# Design review: a minibinder against a Chloroflexota CBS domain protein

The target was a CBS domain-containing protein from Chloroflexota, possibly one domain of a longer chain.

Target sequence: MSLKQELMSERVAHLDLSKFCQVPGGTAVRAALAEMRQSKTNVCLVTEANNLVGILTERDVLTKVATAPENLNVAVDEIMTANPITVTPDISAAEALWLMDDKKFRNLPVVDETGKIMGSMTHQAVISFLAARYPVEVLNRPPRPDQFPRKQEGG

Starting binder, 66 residues: MTDKQKSHELMPKLLRFLQNNGIPLIGMSKEEFRRQMKIFAKEVLGGELSDVHIRNMEFSFDVINQ

Here is the predicted structure of the unmutated complex.
Amino acid sequence: MSLKQELMSERVAHLDLSKFCQVPGGTAVRAALAEMRQSKTNVCLVTEANNLVGILTERDVLTKVATAPENLNVAVDEIMTANPITVTPDISAAEALWLMDDKKFRNLPVVDETGKIMGSMTHQAVISFLAARYPVEVLNRPPRPDQFPRKQEGG
Amino acid sequence: MTDKQKSHELMPKLLRFLQNNGIPLIGMSKEEFRRQMKIFAKEVLGGELSDVHIRNMEFSFDVINQ
């Protein structure tokens, strides 16, 4: 079975969606960053009344906080990406990957039809899925015996 | 464009480099950040970062990873 066929048959719900943290709207940026550091995650999902209302990413933090440290004290609502695109857990991993590649997303929030946050999909979740199923093919690539075997002309 | 502005543009490029390698920036140790800056400079920029760029990028790192 090809990798494409595996991804087309596998649903997003079966991937590791756990690489996110979550804070309520109104949370100070400083507190959201602390949660991201403690959880070792690169995305924070922002909620109001149990609804997803935003996403705070490493890019938001770099572009809006690192350059203006006073923003550590404002609510995440001021710097987050509001109303992000989401997917349901029932779509195929292949469809979700196509959306991520098309829109240049590194993190795709997964929300079920009732509005429950199921998690965040990443490319790493797909890599981990493949490594669990094809550990020999992923881990035991033939060694490269000549890492520097000869001069190359410039390519 | 000022050195601070140039460093502001370099940090998003570094972030993209790290993301392409599956390496999170938030939660990274300072030692690892310095190592990644050197790799980034060599592989993406084709050179070395100036001392000013290094200081500004480390300041940004410290704000994020305080």

The site was mostly helical. It combined a nonpolar stretch of the target (V61, L62, V65, A66, P69, L72) with the charged residues R30, R37, E58, R59 and R106. The starting binder met it mainly through helix 1, the following loop and helix 3.

All structures and binding effects were predicted from modeled interfaces, not measured. Each trial changed the template, meaning the best design up to that point, and was compared with it.

## 1. R16E

Binder R16, in helix 1, sat close to the like charge of target R59. The change modeled was R16E, and it appeared to enhance binding. E16 only grazed target R106, so the gain probably came from removing repulsion. R16E entered the template.

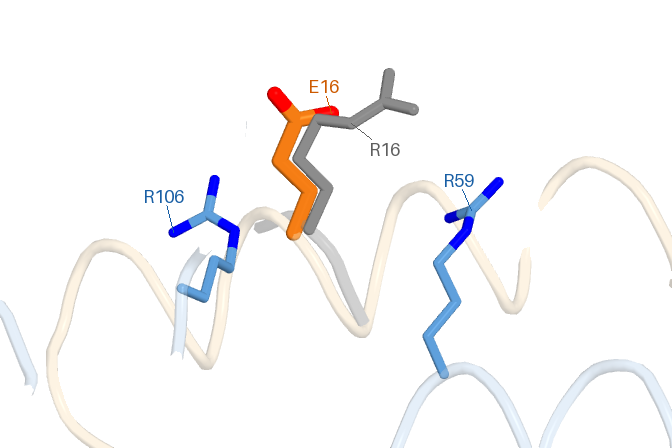
R16E near target R59 and R106, with the old side chain gray, the new one orange and target residues blue. Here and below, any dashes link polar atoms that lie close in one sampled model; a bond that most other predictions lack is treated as absent in the text.

## 2. P24Q

P24Q replaced a binder loop proline that made slight contact with target N42 and E58. It improved predicted binding. Q24 lay against target T41 and N42 and hydrogen-bonded to the T41 backbone, suggesting that a longer, neutral polar side chain could anchor this loop where proline could not. The change was kept.

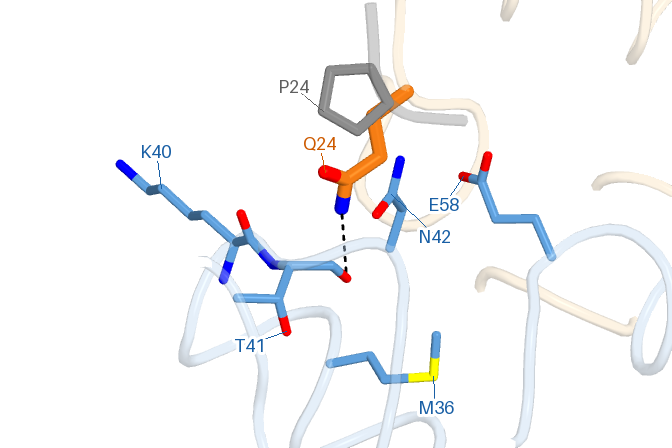
P24Q with target M36, K40, T41, N42 and E58.

## 3. P12W

Binder P12, in helix 1, only brushed target R59 and L62. Introducing P12W gave tighter modeled binding. W12 packed against both residues, and binder H8 gained contact with target L62. A larger nonpolar side chain probably covered surface that proline had left open, and it may also have suited the helix better. P12W joined the template.

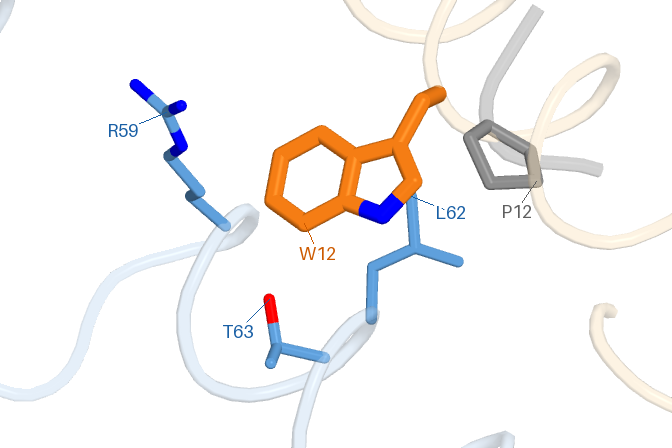
P12W with target R59, L62 and T63.

## 4. L15N

Binder L15, in helix 1, rested against target E58 and L62. Per the model, binding after L15N moved neither up nor down. N15 hydrogen-bonded to E58 and still touched L62, but binder H8, W12 and I64 lost their packing on that leucine. The new bond may have offset the lost packing. The template kept L15.

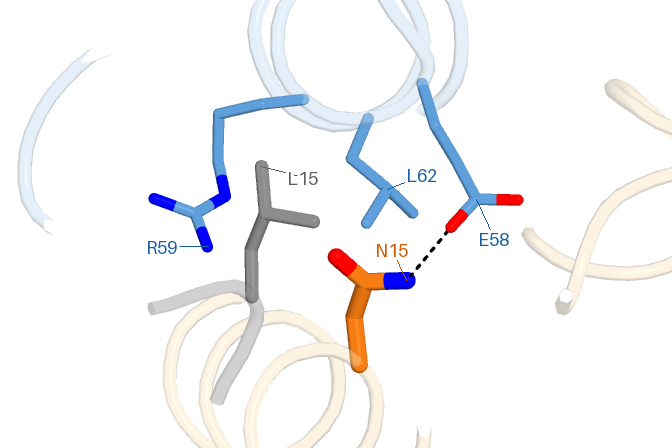
L15N with target E58, R59 and L62.

## 5. N20D

Binder N20, in helix 1, hydrogen-bonded to target R106. N20D was predicted to be a wash. D20 formed a salt bridge with the same arginine, perhaps worth little more than the hydrogen bond once the cost of shedding water was paid. The template was unchanged.

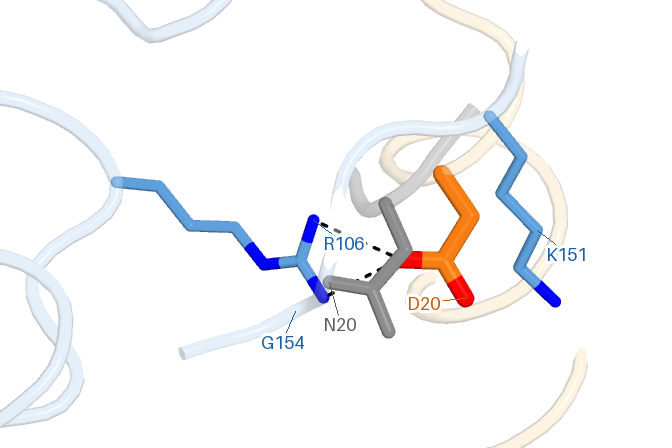
N20D with target R106, K151 and G154.

## 6. N20D/V63I

This trial changed binder N20, bonded to target R106, and helix 3 residue V63, nestled among target V65, A66, P69 and L72. N20D/V63I appeared to have little effect on modeled binding. D20 again bridged to R106, while I63 lost target L72 and binder F59 lost target P69. Neither the salt bridge nor the added bulk seemed to offer a net advantage, and the pair was not adopted.

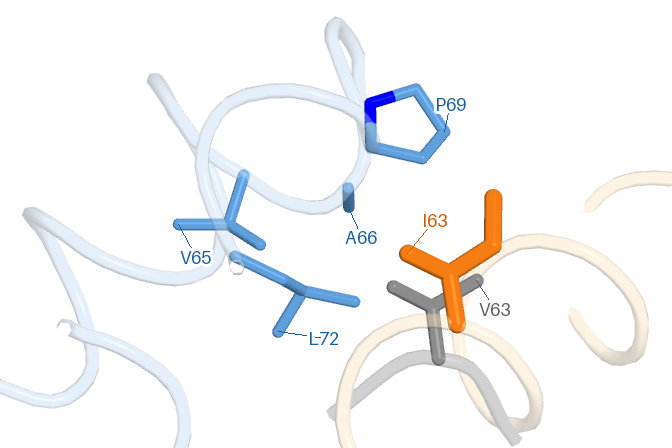
V63I with target V65, A66, P69 and L72.

## 7. V63I

Here V63I was modeled alone, replacing the binder valine that touched target V65, A66, P69 and L72. It appeared to leave predicted binding about the same. The L72 contact again disappeared, as did that between binder F59 and target P69, and binder Q19 lost a hydrogen bond to target R106. The patch seemed to tolerate an extra methylene without rewarding it. V63 stayed.

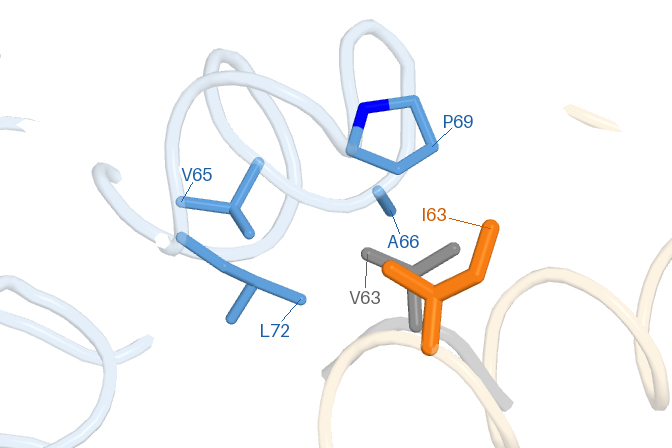
V63I beside target V65, A66, P69 and L72.

## 8. H8L

H8L replaced a histidine in binder helix 1 that touched target L62 and T67. It did not appreciably move predicted binding. L8 retained only T67, binder I64 lost target L62, and binder Q19 lost its hydrogen bond to target R106. The contacts did not explain why these losses cost so little. The template kept H8.

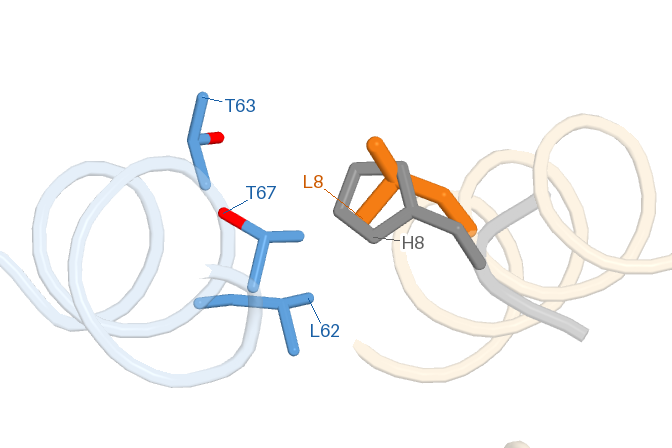
H8L with target L62, T63 and T67.

## 9. E43R

Binder E43, in helix 2, had no consistent contact with the target. Introducing E43R gave steady modeled binding. R43 found no lasting partner either, so the charge reversal probably lay too far from the interface to matter. It was not kept.

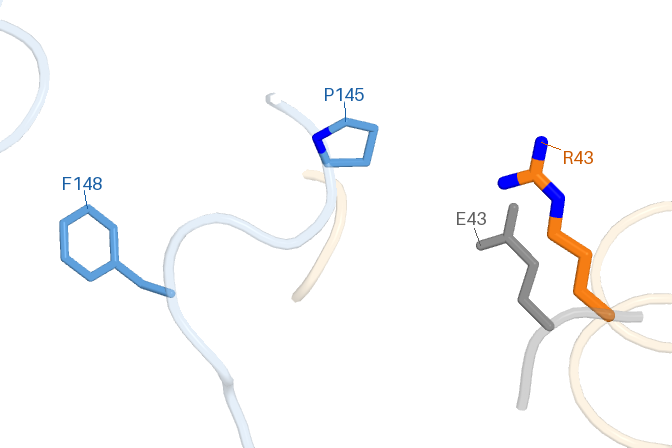
E43R with target P145 and F148.

## 10. L15R

L15R replaced the binder leucine lying against target E58 and L62. Per the model, binding moved downward from the template. R15 formed a salt bridge with E58 and packed against target R59 and L62. However, binder Q19 and N20 lost their hydrogen bonds to target R106, and the binder I26 backbone lost its bond to E58. Unlike the compact asparagine, arginine probably disrupted the surrounding polar network. L15 stayed.

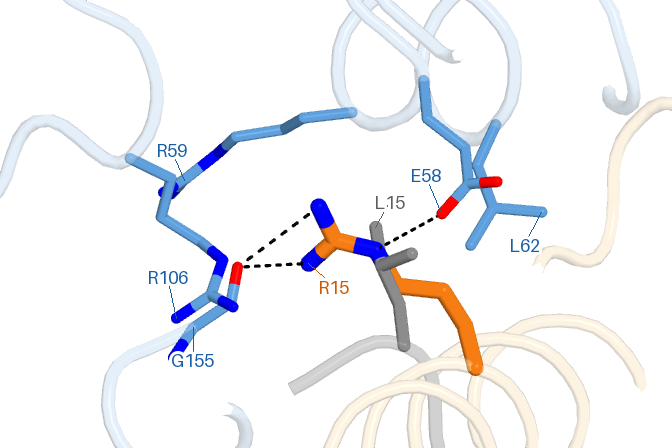
L15R with target E58, R59, L62 and R106.

## 11. L25R

Binder loop residue L25 hydrogen-bonded through its backbone to target E58. L25R was predicted to be a setback. R25 made a salt bridge with E58 and a backbone bond to target N42, and binder Q24 and I26 also gained bonds to N42. Meanwhile binder L15 lost target E58 and L62, and binder H8 lost target T67. The loop's gains may have come at the expense of seating helix 1. The change was dropped.

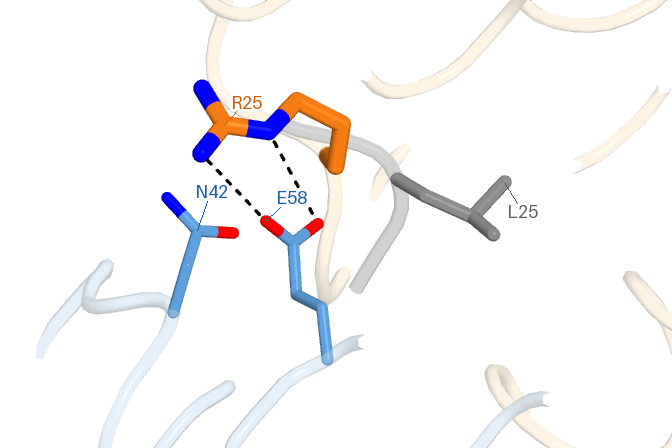
L25R with target N42 and E58.

## 12. V63Y

Binder V63 occupied the nonpolar patch of target V65, A66, P69 and L72. V63Y appeared to impair modeled binding severely. Y63 touched only P69, which binder F59 no longer reached. Since isoleucine had been tolerated, the tyrosine ring was probably too large to settle into this patch. The template kept V63.

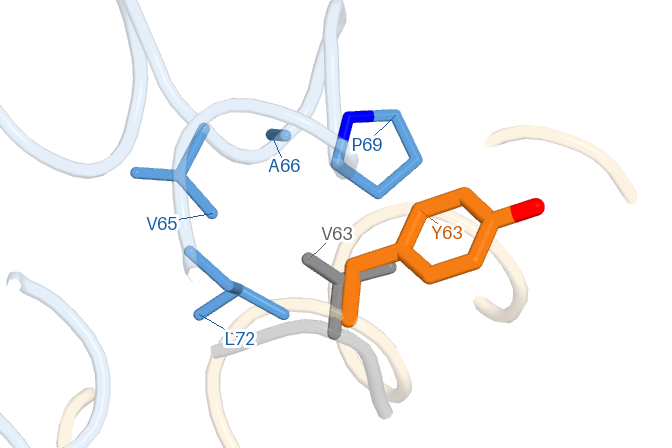
V63Y with target V65, A66, P69 and L72.

## 13. Q19E/F59V

Binder Q19, in helix 1, hydrogen-bonded to target E58 and R106, while binder F59, in helix 3, leaned on target P69. The pair modeled was Q19E/F59V, and it appeared to leave binding essentially unaffected. E19 formed salt bridges with target R59 and R106 but sat near the like charge of E58. V59 made no consistent contact, and binder V63 lost target L72. Gains and losses may have canceled, though neither change was tested alone. Neither was kept.

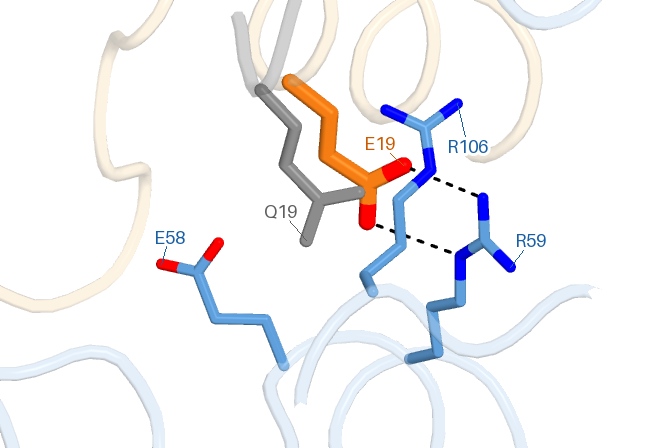
Q19E with target E58, R59 and R106.

## 14. Q24R/S60K

Q24R/S60K changed the binder glutamine held against target T41 and N42, along with a helix 3 serine that skimmed target A66. It greatly impaired predicted binding. The binder shifted on the target, leaving R24 against target E137 and K60 without a stable partner, while binder V63 lost target L72. Loss of the loop anchor was a plausible cause, but the two changes could not be separated. Both were dropped.

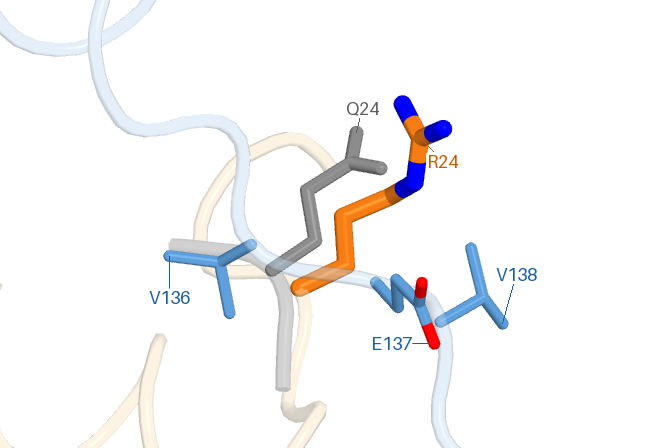
Q24R with target V136, E137 and V138, the old binder overlaid on the new pose.

## 15. W12L/N20D

Binder W12 covered target R59 and L62, and binder N20 hydrogen-bonded to target R106. Introducing W12L/N20D gave tighter predicted binding. L12 kept both contacts and added target T63, while D20 bridged to R106 and touched target Q147. Binder E16 gained a salt bridge with target R59, and binder Q24 reached target K40. Binder H8 and I64 lost target L62, and binder V63 lost target L72.

N20D alone had been neutral, which suggested either a better fit for leucine or cooperation between the changes. W12L was never tested alone. Both entered the template.

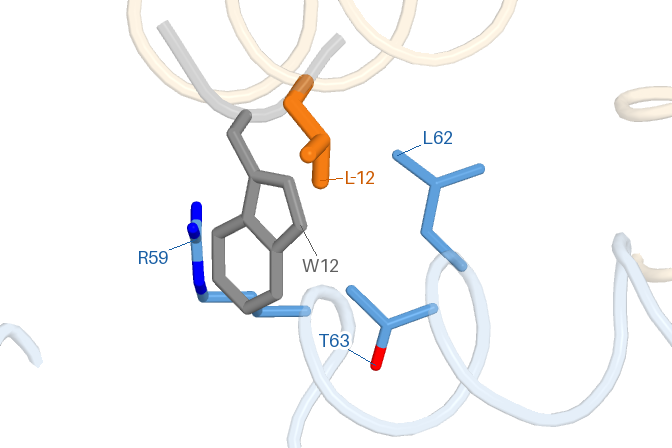
W12L with target R59, L62 and T63.

## 16. L12N/L25Y

Binder L12 packed against target R59, L62 and T63, and the binder L25 backbone bonded to target E58. Per the model, binding after L12N/L25Y moved sharply downward. N12 traded that packing for a hydrogen bond to R59, while Y25 kept the backbone bond. Binder Q24 lost its bond to the target N42 backbone, binder I26 lost target L33, and binder Q66 lost target R30. Reduced nonpolar contact at position 12 may have contributed, as may a bulkier loop residue. Neither change was kept.

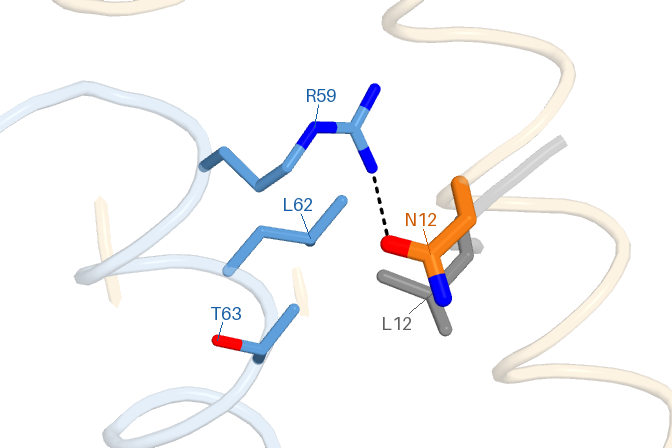
L12N with target R59, L62 and T63.

## The final design

The best design came from trial 15 and carried P12L/R16E/N20D/P24Q relative to the start. It was predicted to bind far better than the starting binder, and its interface was modeled with confidence.

Final sequence: MTDKQKSHELMLKLLEFLQDNGIQLIGMSKEEFRRQMKIFAKEVLGGELSDVHIRNMEFSFDVINQ

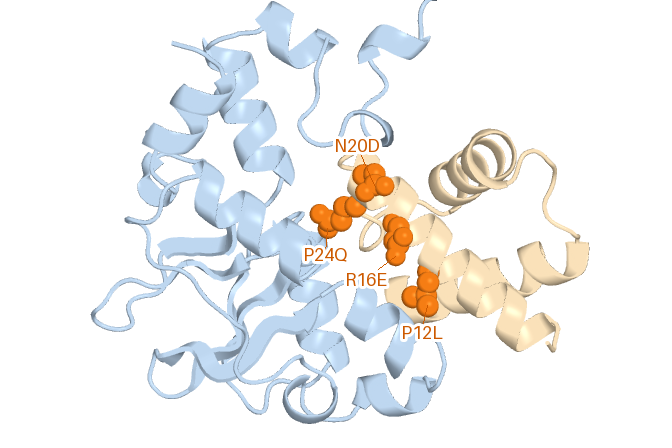
The final complex, with the target pale blue, the binder pale orange and side chains that differ from the start as orange spheres.

## What this target wants from a binder

On binder helix 1, the predictions favored nonpolar side chains at positions 11, 12 and 15 around target L62. Leucine or tryptophan suited position 12, and position 15 also tolerated asparagine. Glutamate was preferred to arginine at position 16, facing target R59. Position 20 accepted asparagine or aspartate opposite target R106.

In the binder loop, the models favored glutamine at position 24 against target T41 and N42. The backbone at positions 25 and 26 bonded to target E58, with binder I26 packed among target L33, M36 and V61. On helix 3, a compact branched side chain, valine or isoleucine, suited position 63. Binder I64 and Q66, never varied, bonded to target R37 and R30 respectively.

The predictions argued against arginine at binder positions 15, 16 and 25, tyrosine at 63, and the pairs Q24R/S60K and L12N/L25Y. A new salt bridge to target E58 did not pay when it came with the loss of existing packing or hydrogen bonds.